Side-chain swaps in a minibinder against FKBP8

The target is the FKBP-type domain of mouse peptidyl-prolyl cis-trans isomerase FKBP8. The site combines an exposed beta strand with a neighboring helical patch and nearby loops.

Target sequence: GQVVTVHLQMSLENGTRVQEEPELAFTLGDCDVIQALDLSVPLMDVGETAMVTADSKYCYGPQGRSPYIPPHAALCLEVTLKTAE

Starting minibinder, 93 residues: SAPPLSNAELRDRVRALDRRGPLGDAERRAAVLDLSRGYNASLAIIARERYGKPDYDADRAARRFFAKQLRRAGDRAPEVFEQLIDILIISVN

Modelled complex:
């Protein structure tokens, strides 16, 4: 575990924004966040902004997350890595 | 220049790397270029259509991305690369 903070903006593939976290803190590898973040954030440098498009199996899968994330939804994440432990 | 690889072709190439065992630096760089071609096509489409960047250098971005992943993954490279085929990362700065 490394602790990171990110600014996260989450959208559906069509551009509909479904969630924003101006300062999301989590520990890499603790499975507290969707796998798309655990797989992408370790590849980023502090201060980097990346757009991450991830298949639903790395997000909320066949369940989705009611009410705004439908089943099988791929997500686009705008992620800024603000701090790393 | 060669056409982009499909995701199925990329997975086949990753599994072929796993079967070869450890690679030297030159072979690892060649693998990065080979794997980046399908990723390039996806990056270019997404950069143009979703983010309005028709001049984004997807080829350079994909090569840098896969080179970084190859160094990070070491002996776990095949499984890391298979996961990353389904996740597209576009650095914007």
């Amino acid at each position: 575990g490394q602790v990171v903070t990110v600014h996260l903006q989450m959208s559906l593939e069509n551009g509909t924004r479904v969630q924003e976290e101006p300062e999301l803190a989590f520990t890499l590898g603790d499975c507290d966040v969707i796998q798309a973040l655990d797989l992408s954030v370790p590849l980023m440098d502090v201060g980097e902004t990346a757009m991450v498009t991830a298949d639903s199996k790395y997000c909320y899968g066949p369940q989705g997350r009611s009410p705004y994330i439908p089943p099988h939804a791929a997500l686009c994440l705008e992620v800024t890595l603000k701090t790393a432990e | 220049s060669a056409p982009p690889l499909s995701n199925a072709e990329l997975r086949d190439r990753v599994r072929a790397l796993d079967r070869r065992g450890p690679l030297g630096d030159a072979e690892r760089r060649a693998a990065v270029l080979d794997l980046s071609r399908g990723y390039n096509a996806s990056l270019a489409i997404i950069a143009r259509e979703r983010y309005g960047k028709p001049d984004y250098d997807a080829d350079r971005a994909a090569r840098r991305f896969f080179a970084k992943q190859l160094r990070r993954a070491g002996d776990r490279a095949p499984e890391v690369f298979e996961q990353l085929i389904d996740i597209l990362i576009i650095s914007v700065n």

All structures and outcomes here are computed predictions, judged at the interface, rather than measurements. In the starting model, binder residues 87 to 92 run alongside the target strand spanning G47 to A54, while the binder's third and fourth helices face target L39 and L43. Each variant is made from the reference, meaning the best design so far. Target residues are always labelled as such; all others belong to the binder.

Problem: Loop residue Y51 rests against target M51 and C76, while V92, just past the binder's strand, touches target T49 and shares a backbone hydrogen bond with it. Does Y51I/V92L impair predicted binding?

Solution: No, it improves predicted binding, and this variant becomes the reference. I51 has no steady target contact, but L92 keeps the interactions with target T49 and adds target A50 and E78. Leucine's longer reach may explain the gain, though neither swap is tested alone.

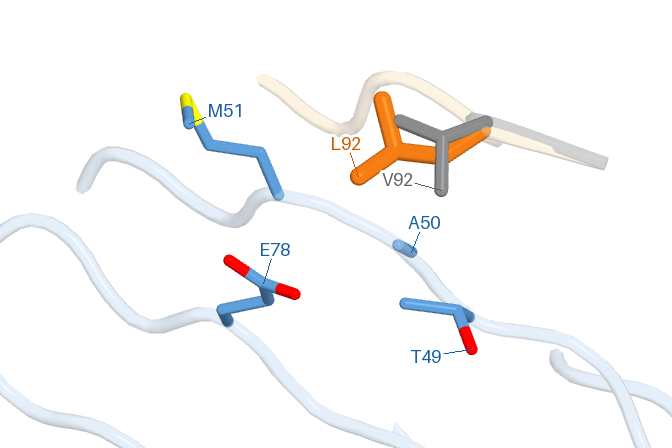
V92L near target T49, A50, M51 and E78, with the old side chain gray, the new one orange and target residues blue. These views use one predicted model apiece and draw its polar contacts as dashes; the text follows the consensus of the predictions, so the two can differ.

Problem: I51 makes no lasting contact with the target, and Q69 in the third helix lies against target L43. Is I51Y/Q69L expected to be affinity-enhancing or affinity-reducing?

Solution: It is expected to be reducing, so the reference stays. The complex cannot be modelled reliably, which leaves no contacts to explain the loss or assign it to either swap.

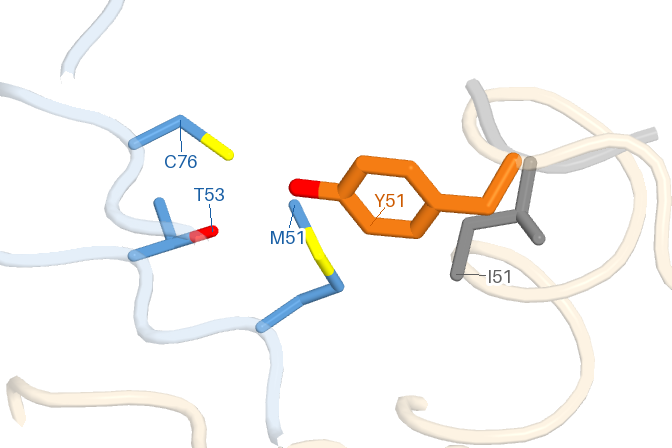
I51Y beside target M51, T53 and C76.

Problem: F65 in the third helix presses on target L43, whereas I51 has no regular target partner. Is I51M/F65V something you would regret ordering?

Solution: Probably; predicted binding gets much worse, and no dependable bound arrangement emerges. Valine is shorter than phenylalanine and less suited to a helix, so it may leave target L43 poorly covered, although I51M could contribute.

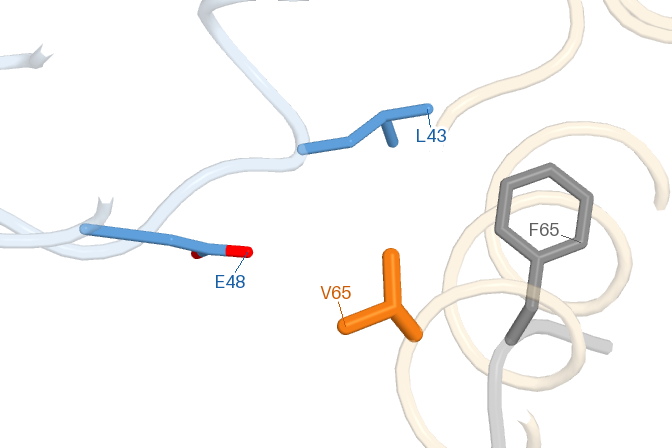
F65V with target L43 and E48.

Problem: I87, on the binder's strand, nestles among target L39, A54 and Y58. Would you expect I87L to loosen the binder's hold?

Solution: Yes, the predicted hold loosens greatly, and the binder's placement becomes uncertain. Both residues are hydrophobic and equal in size, so shape probably matters. Isoleucine branches nearer the backbone, which favors a strand and may fit this hollow better.

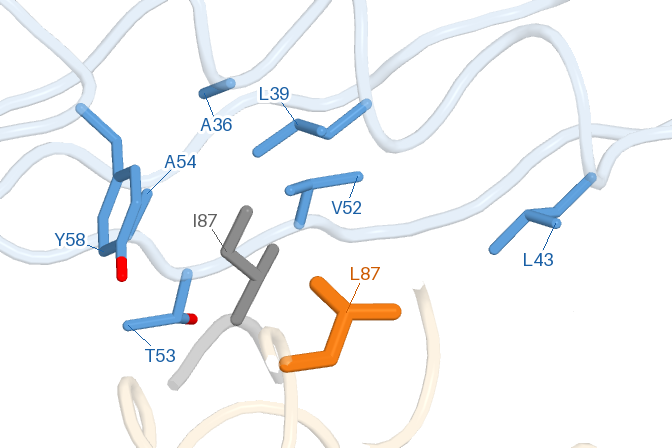
I87L laid onto the reference pose, among target A36, L39, L43, V52, A54 and Y58.

Problem: R72 in the third helix touches target L43, and I87 contacts target L39, A54 and Y58. Should R72G/I87L be avoided?

Solution: Yes, predicted binding drops sharply, again without a trustworthy model of the complex. I87L causes a large loss by itself, so this variant says little about glycine at 72.

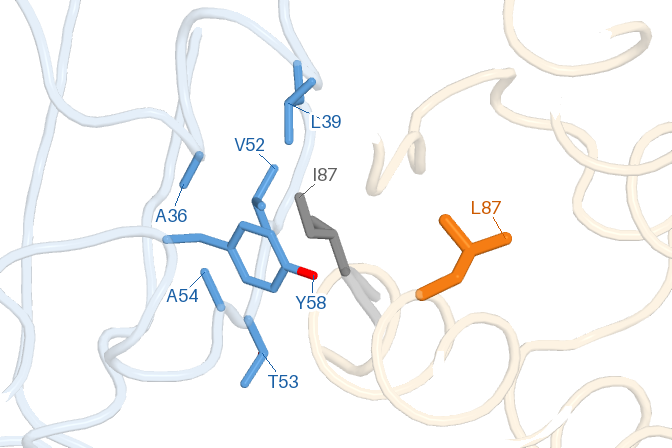
I87L surrounded by target A36, L39, V52, T53, A54 and Y58.

Problem: R76 sits in the fourth helix and has no consistent contact with the target. Is the R76E variant a poorer binder than the reference?

Solution: Yes, it is predicted to be far poorer, with no reliable placement. Direct contacts do not explain this. Reversing the charge might disturb the binder's own helices or its attraction to an acidic target.

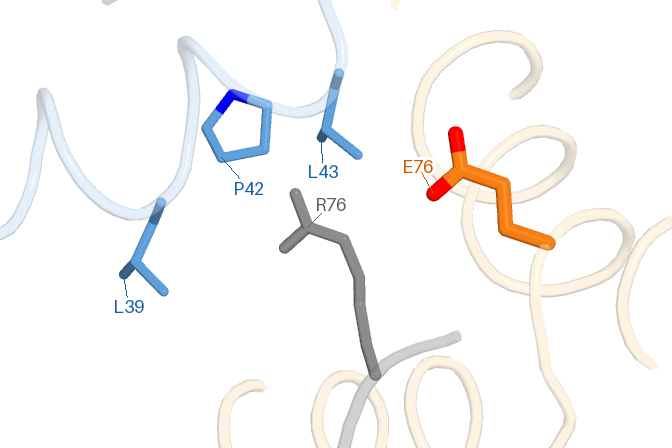
R76E laid onto the reference pose, with target L39, P42 and L43.

Problem: Neither I51 nor third-helix F66 steadily touches the target, while strand residue L88 pairs its backbone with target T53. Does I51Y/F66A/L88S impair predicted binding?

Solution: No, it greatly improves predicted binding, and all three swaps enter the reference. Y51 meets target M51, A66 has no steady target contact, and S88 retains the backbone bond. Elsewhere, R72 gains contact with target P42. Trimming bulk at 66 and 88 may let the binder settle better, but no single swap can take the credit.

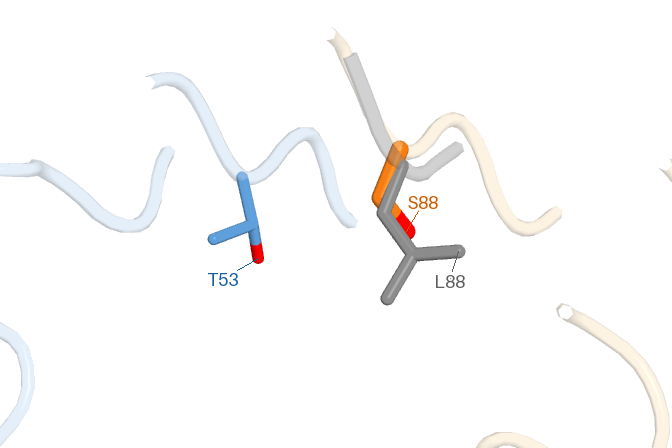
L88S opposite target T53.

Problem: K68 in the third helix leans on target L43 and forms a salt bridge with target D45. Strand residue S91 hydrogen-bonds to target E48. Is K68H/S91W expected to enhance or reduce affinity?

Solution: It is expected to reduce it. H68 touches target L43 and bonds to its backbone, W91 lies against target L43 and E48, and L92 picks up target E78. The salt bridge and the serine's hydrogen bond disappear, however, and the new contacts apparently fail to compensate.

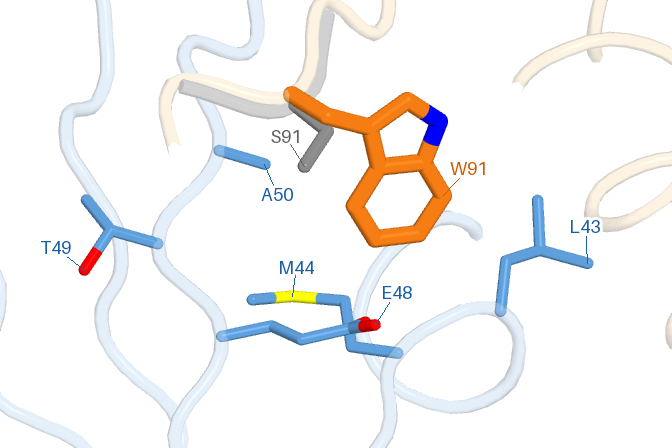
S91W near target L43, M44, E48, T49 and A50.

Problem: S88 engages target T53 through a backbone hydrogen bond. Would you regret ordering S88Y?

Solution: Probably; predicted binding gets worse. Y88 keeps the bond and adds packing against target T53, while I87 gains target A54. These contacts do not explain the decline, though a small side chain may simply be easier to accommodate here.

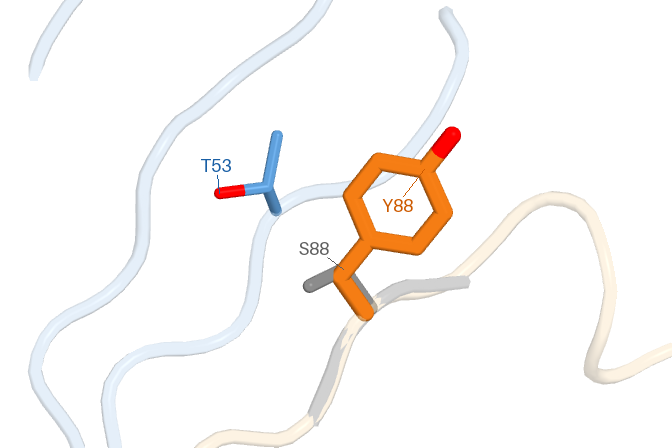
S88Y next to target T53.

Problem: Q69 now only grazes target L43. Would you expect Q69L alone to loosen the binder's hold?

Solution: No, it tightens the predicted hold and joins the reference. L69 still only grazes target L43, but R72 gains a hydrogen bond to target Q2 and I87 contacts target A54. Leucine may act indirectly by steadying the third helix. Y51 and L69 fared worse together before F66A/L88S was present, so the surrounding sequence seems to matter.

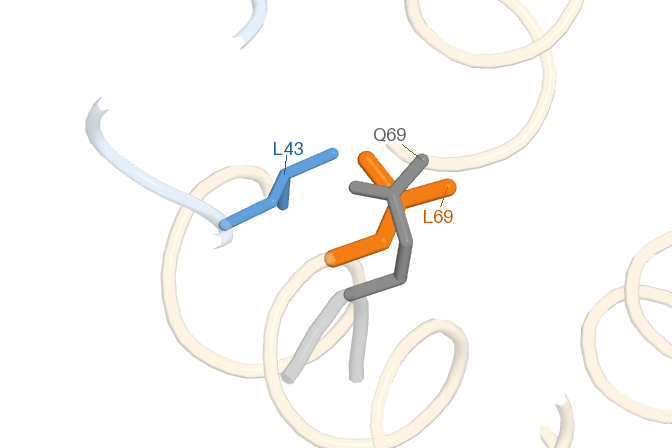
Q69L beside target L43.

Problem: L84 in the fourth helix sits against target L39 and L43. Should L84Y be avoided?

Solution: Not necessarily; it is predicted to be about neutral, and the reference stays. Y84 keeps both contacts and hydrogen-bonds to the backbone of target L39. D86 gains a backbone bond with target D55 and a salt bridge with target K57, while the bonds from R72 to target Q2 and from N93 to target G47 vanish. Gains and losses plausibly cancel.

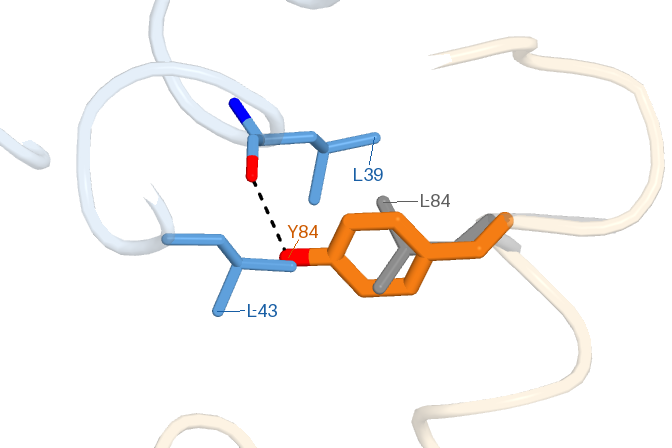
L84Y with target L39 and L43.

Problem: In the third helix, R71 has no steady target partner, while R72 bonds to target Q2 and touches target P42. Fourth-helix Q83 contacts target L39 and makes a backbone hydrogen bond to target Y58. Is R71E/R72A/Q83M a poorer binder than the reference?

Solution: No, it is predicted to be roughly equivalent, and is not carried forward. E71 remains without steady contact, A72 just brushes target P42, and M83 rests on target L39 and Y58. D86 gains a backbone bond with target D55 and I89 meets target V52, while N93 loses its bond to target G47. The contacts of R72 appear dispensable, or else are compensated here.

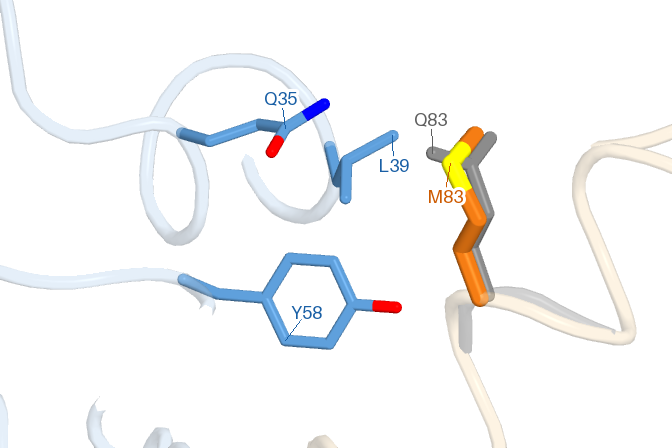
Q83M near target Q35, L39 and Y58.

Problem: Y51 touches target M51, and K68 contacts target L43 while pairing with target D45. Terminal N93 bonds to the backbone of target G47 and T49 and touches target E48. Does Y51M/K68V/N93R impair predicted binding?

Solution: Yes, predicted binding is impaired. The binder's new methionine still meets target M51, V68 keeps only target L43, and R93 touches target T49 and pairs with its backbone. L92 gains target E78, while R72 loses target Q2. Removing the salt bridge at 68 is a plausible cause, though it is not isolated.

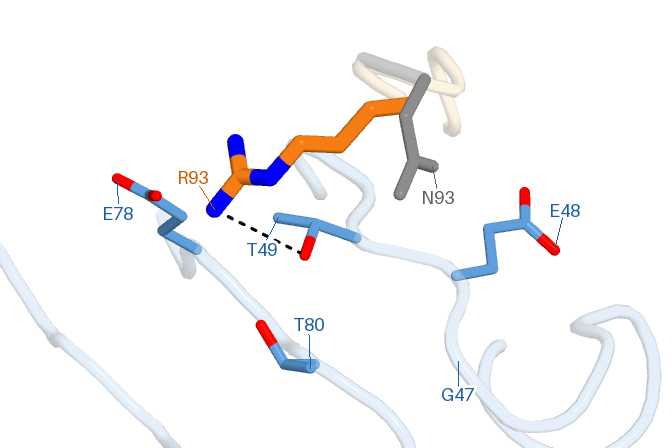
N93R with target G47, E48, T49, E78 and T80.

Problem: Along the third helix, K68 engages target L43 and D45, L69 skims target L43, and R72 reaches target Q2 and P42. Is K68W/L69Q/R72W expected to be affinity-enhancing or affinity-reducing?

Solution: It is expected to be strongly reducing. W68 spreads over target L39, P42 and L43 without the salt bridge, and neither Q69 nor W72 holds a target contact. D86 gains links to target D55 and K57, but Q83 loses target L39 and L84 loses target L43. The bulky W68 may displace the fourth helix, and undoing Q69L probably adds to the cost.

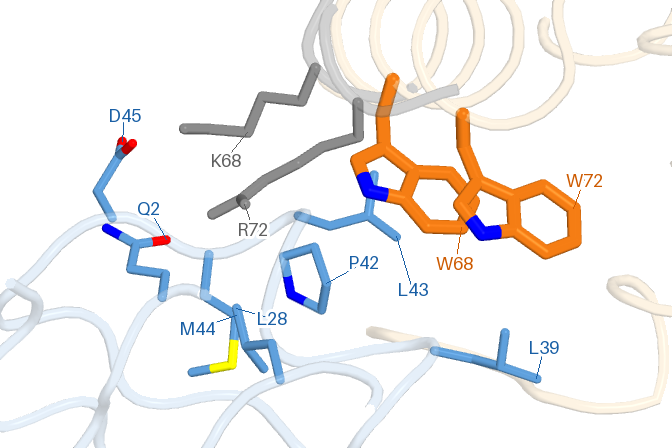
K68W and R72W with target Q2, L28, L39, P42, L43, M44 and D45.

Problem: F65 covers target L43, while R72 bonds to target Q2 and lies against target P42. Is F65S/R72K an order you would regret?

Solution: Probably; predicted binding gets far worse, and the binder cannot be placed with confidence. Lysine preserves the positive charge, whereas serine removes a large hydrophobic ring. Both variants that replace F65 fare very poorly, which points to that ring, although each carries a second swap.

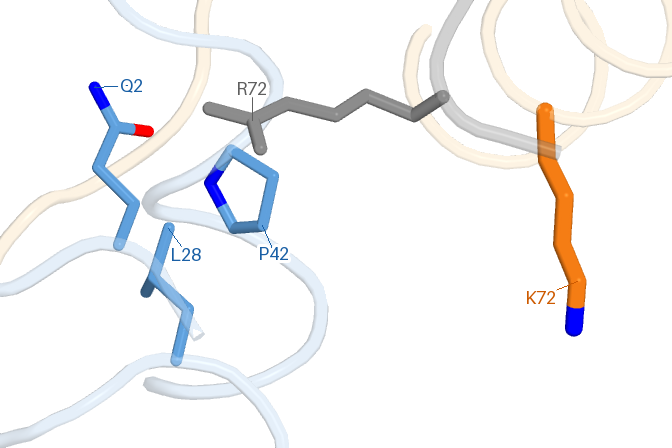
R72K laid onto the reference pose, near target Q2, L28 and P42.

Problem: S91 hydrogen-bonds to target E48 from the end of the binder's strand. Would you expect S91H to loosen the hold?

Solution: No, the predicted hold is essentially unchanged, and the reference keeps serine. H91 preserves the bond and also rests against target E48. Q83 gains packing with target Y58, while R72 loses its bond to target Q2. This position seems to tolerate a larger side chain that maintains the hydrogen bond.

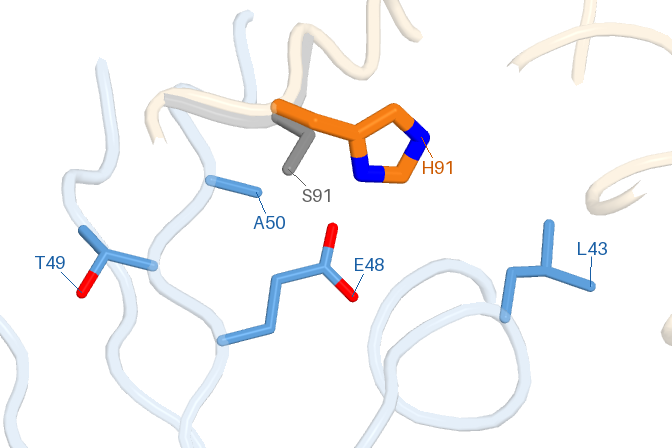
S91H beside target L43, E48, T49 and A50.

Problem: L69 makes only glancing contact with target L43. Should L69S be avoided?

Solution: Yes, predicted binding drops. S69 touches target L43 just as lightly, but R72 loses its bond to target Q2 and L84 loses contact with target L39. Serine favors helices less than leucine does, which fits the idea that this position supports contacts made by other residues.

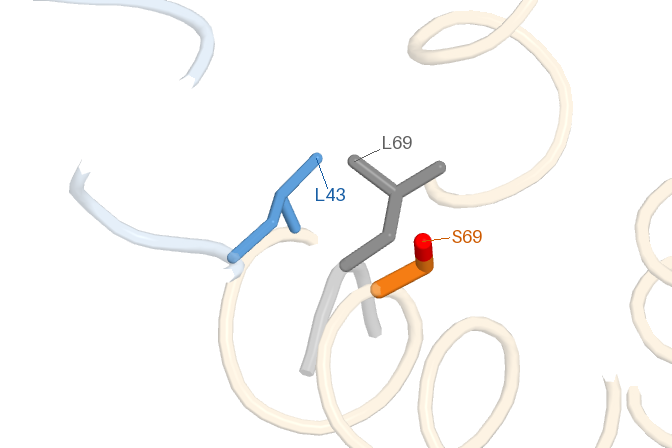
L69S next to target L43.

The best design overall is the reference established by Q69L alone. It differs from the start by F66A/Q69L/L88S/V92L and is predicted to bind far better.

Final sequence: SAPPLSNAELRDRVRALDRRGPLGDAERRAAVLDLSRGYNASLAIIARERYGKPDYDADRAARRFAAKLLRRAGDRAPEVFEQLIDISIISLN

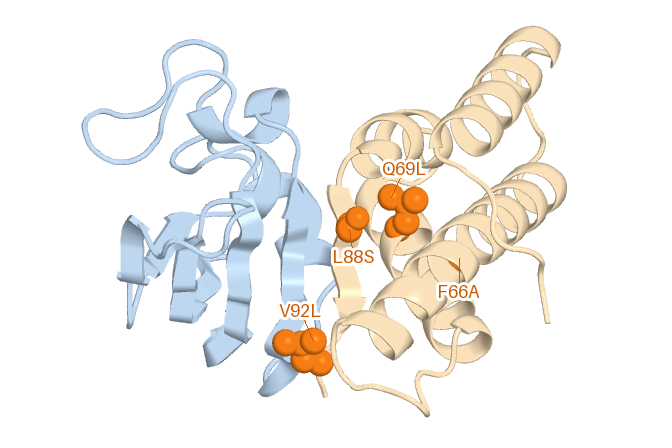
The whole final complex, with the target pale blue, the binder pale orange and side chains that differ from the start as orange spheres.

The predictions favor a binder that pairs with the target's strand, using the backbones of residues 88, 90 and 92 against target T53, M51 and T49. Along this stretch they favor isoleucine at 87, fitted among target L39, A54 and Y58, and small serine over tyrosine at 88. Position 91 suits a hydrogen-bonding partner for target E48, either serine or histidine. Leucine at 92 and asparagine at 93 complete the stretch, though their support comes from combined swaps.

On the helical side, the predictions favor hydrophobic cover for target L39 and L43, from phenylalanine at 65 and leucine or tyrosine at 84, with leucine at 69 in support. Positive side chains suit the acidic rim: K68 pairs with target D45, and R64, never varied, pairs with target D45 and E48 in the final model.

The clearest swaps to avoid are I87L and R76E, followed by S88Y and L69S. Every variant that shrinks F65 or replaces K68 also has weaker predicted binding. Added aromatic bulk can create contacts without improving the prediction, so preserving shape and charge pairing appears the safer course.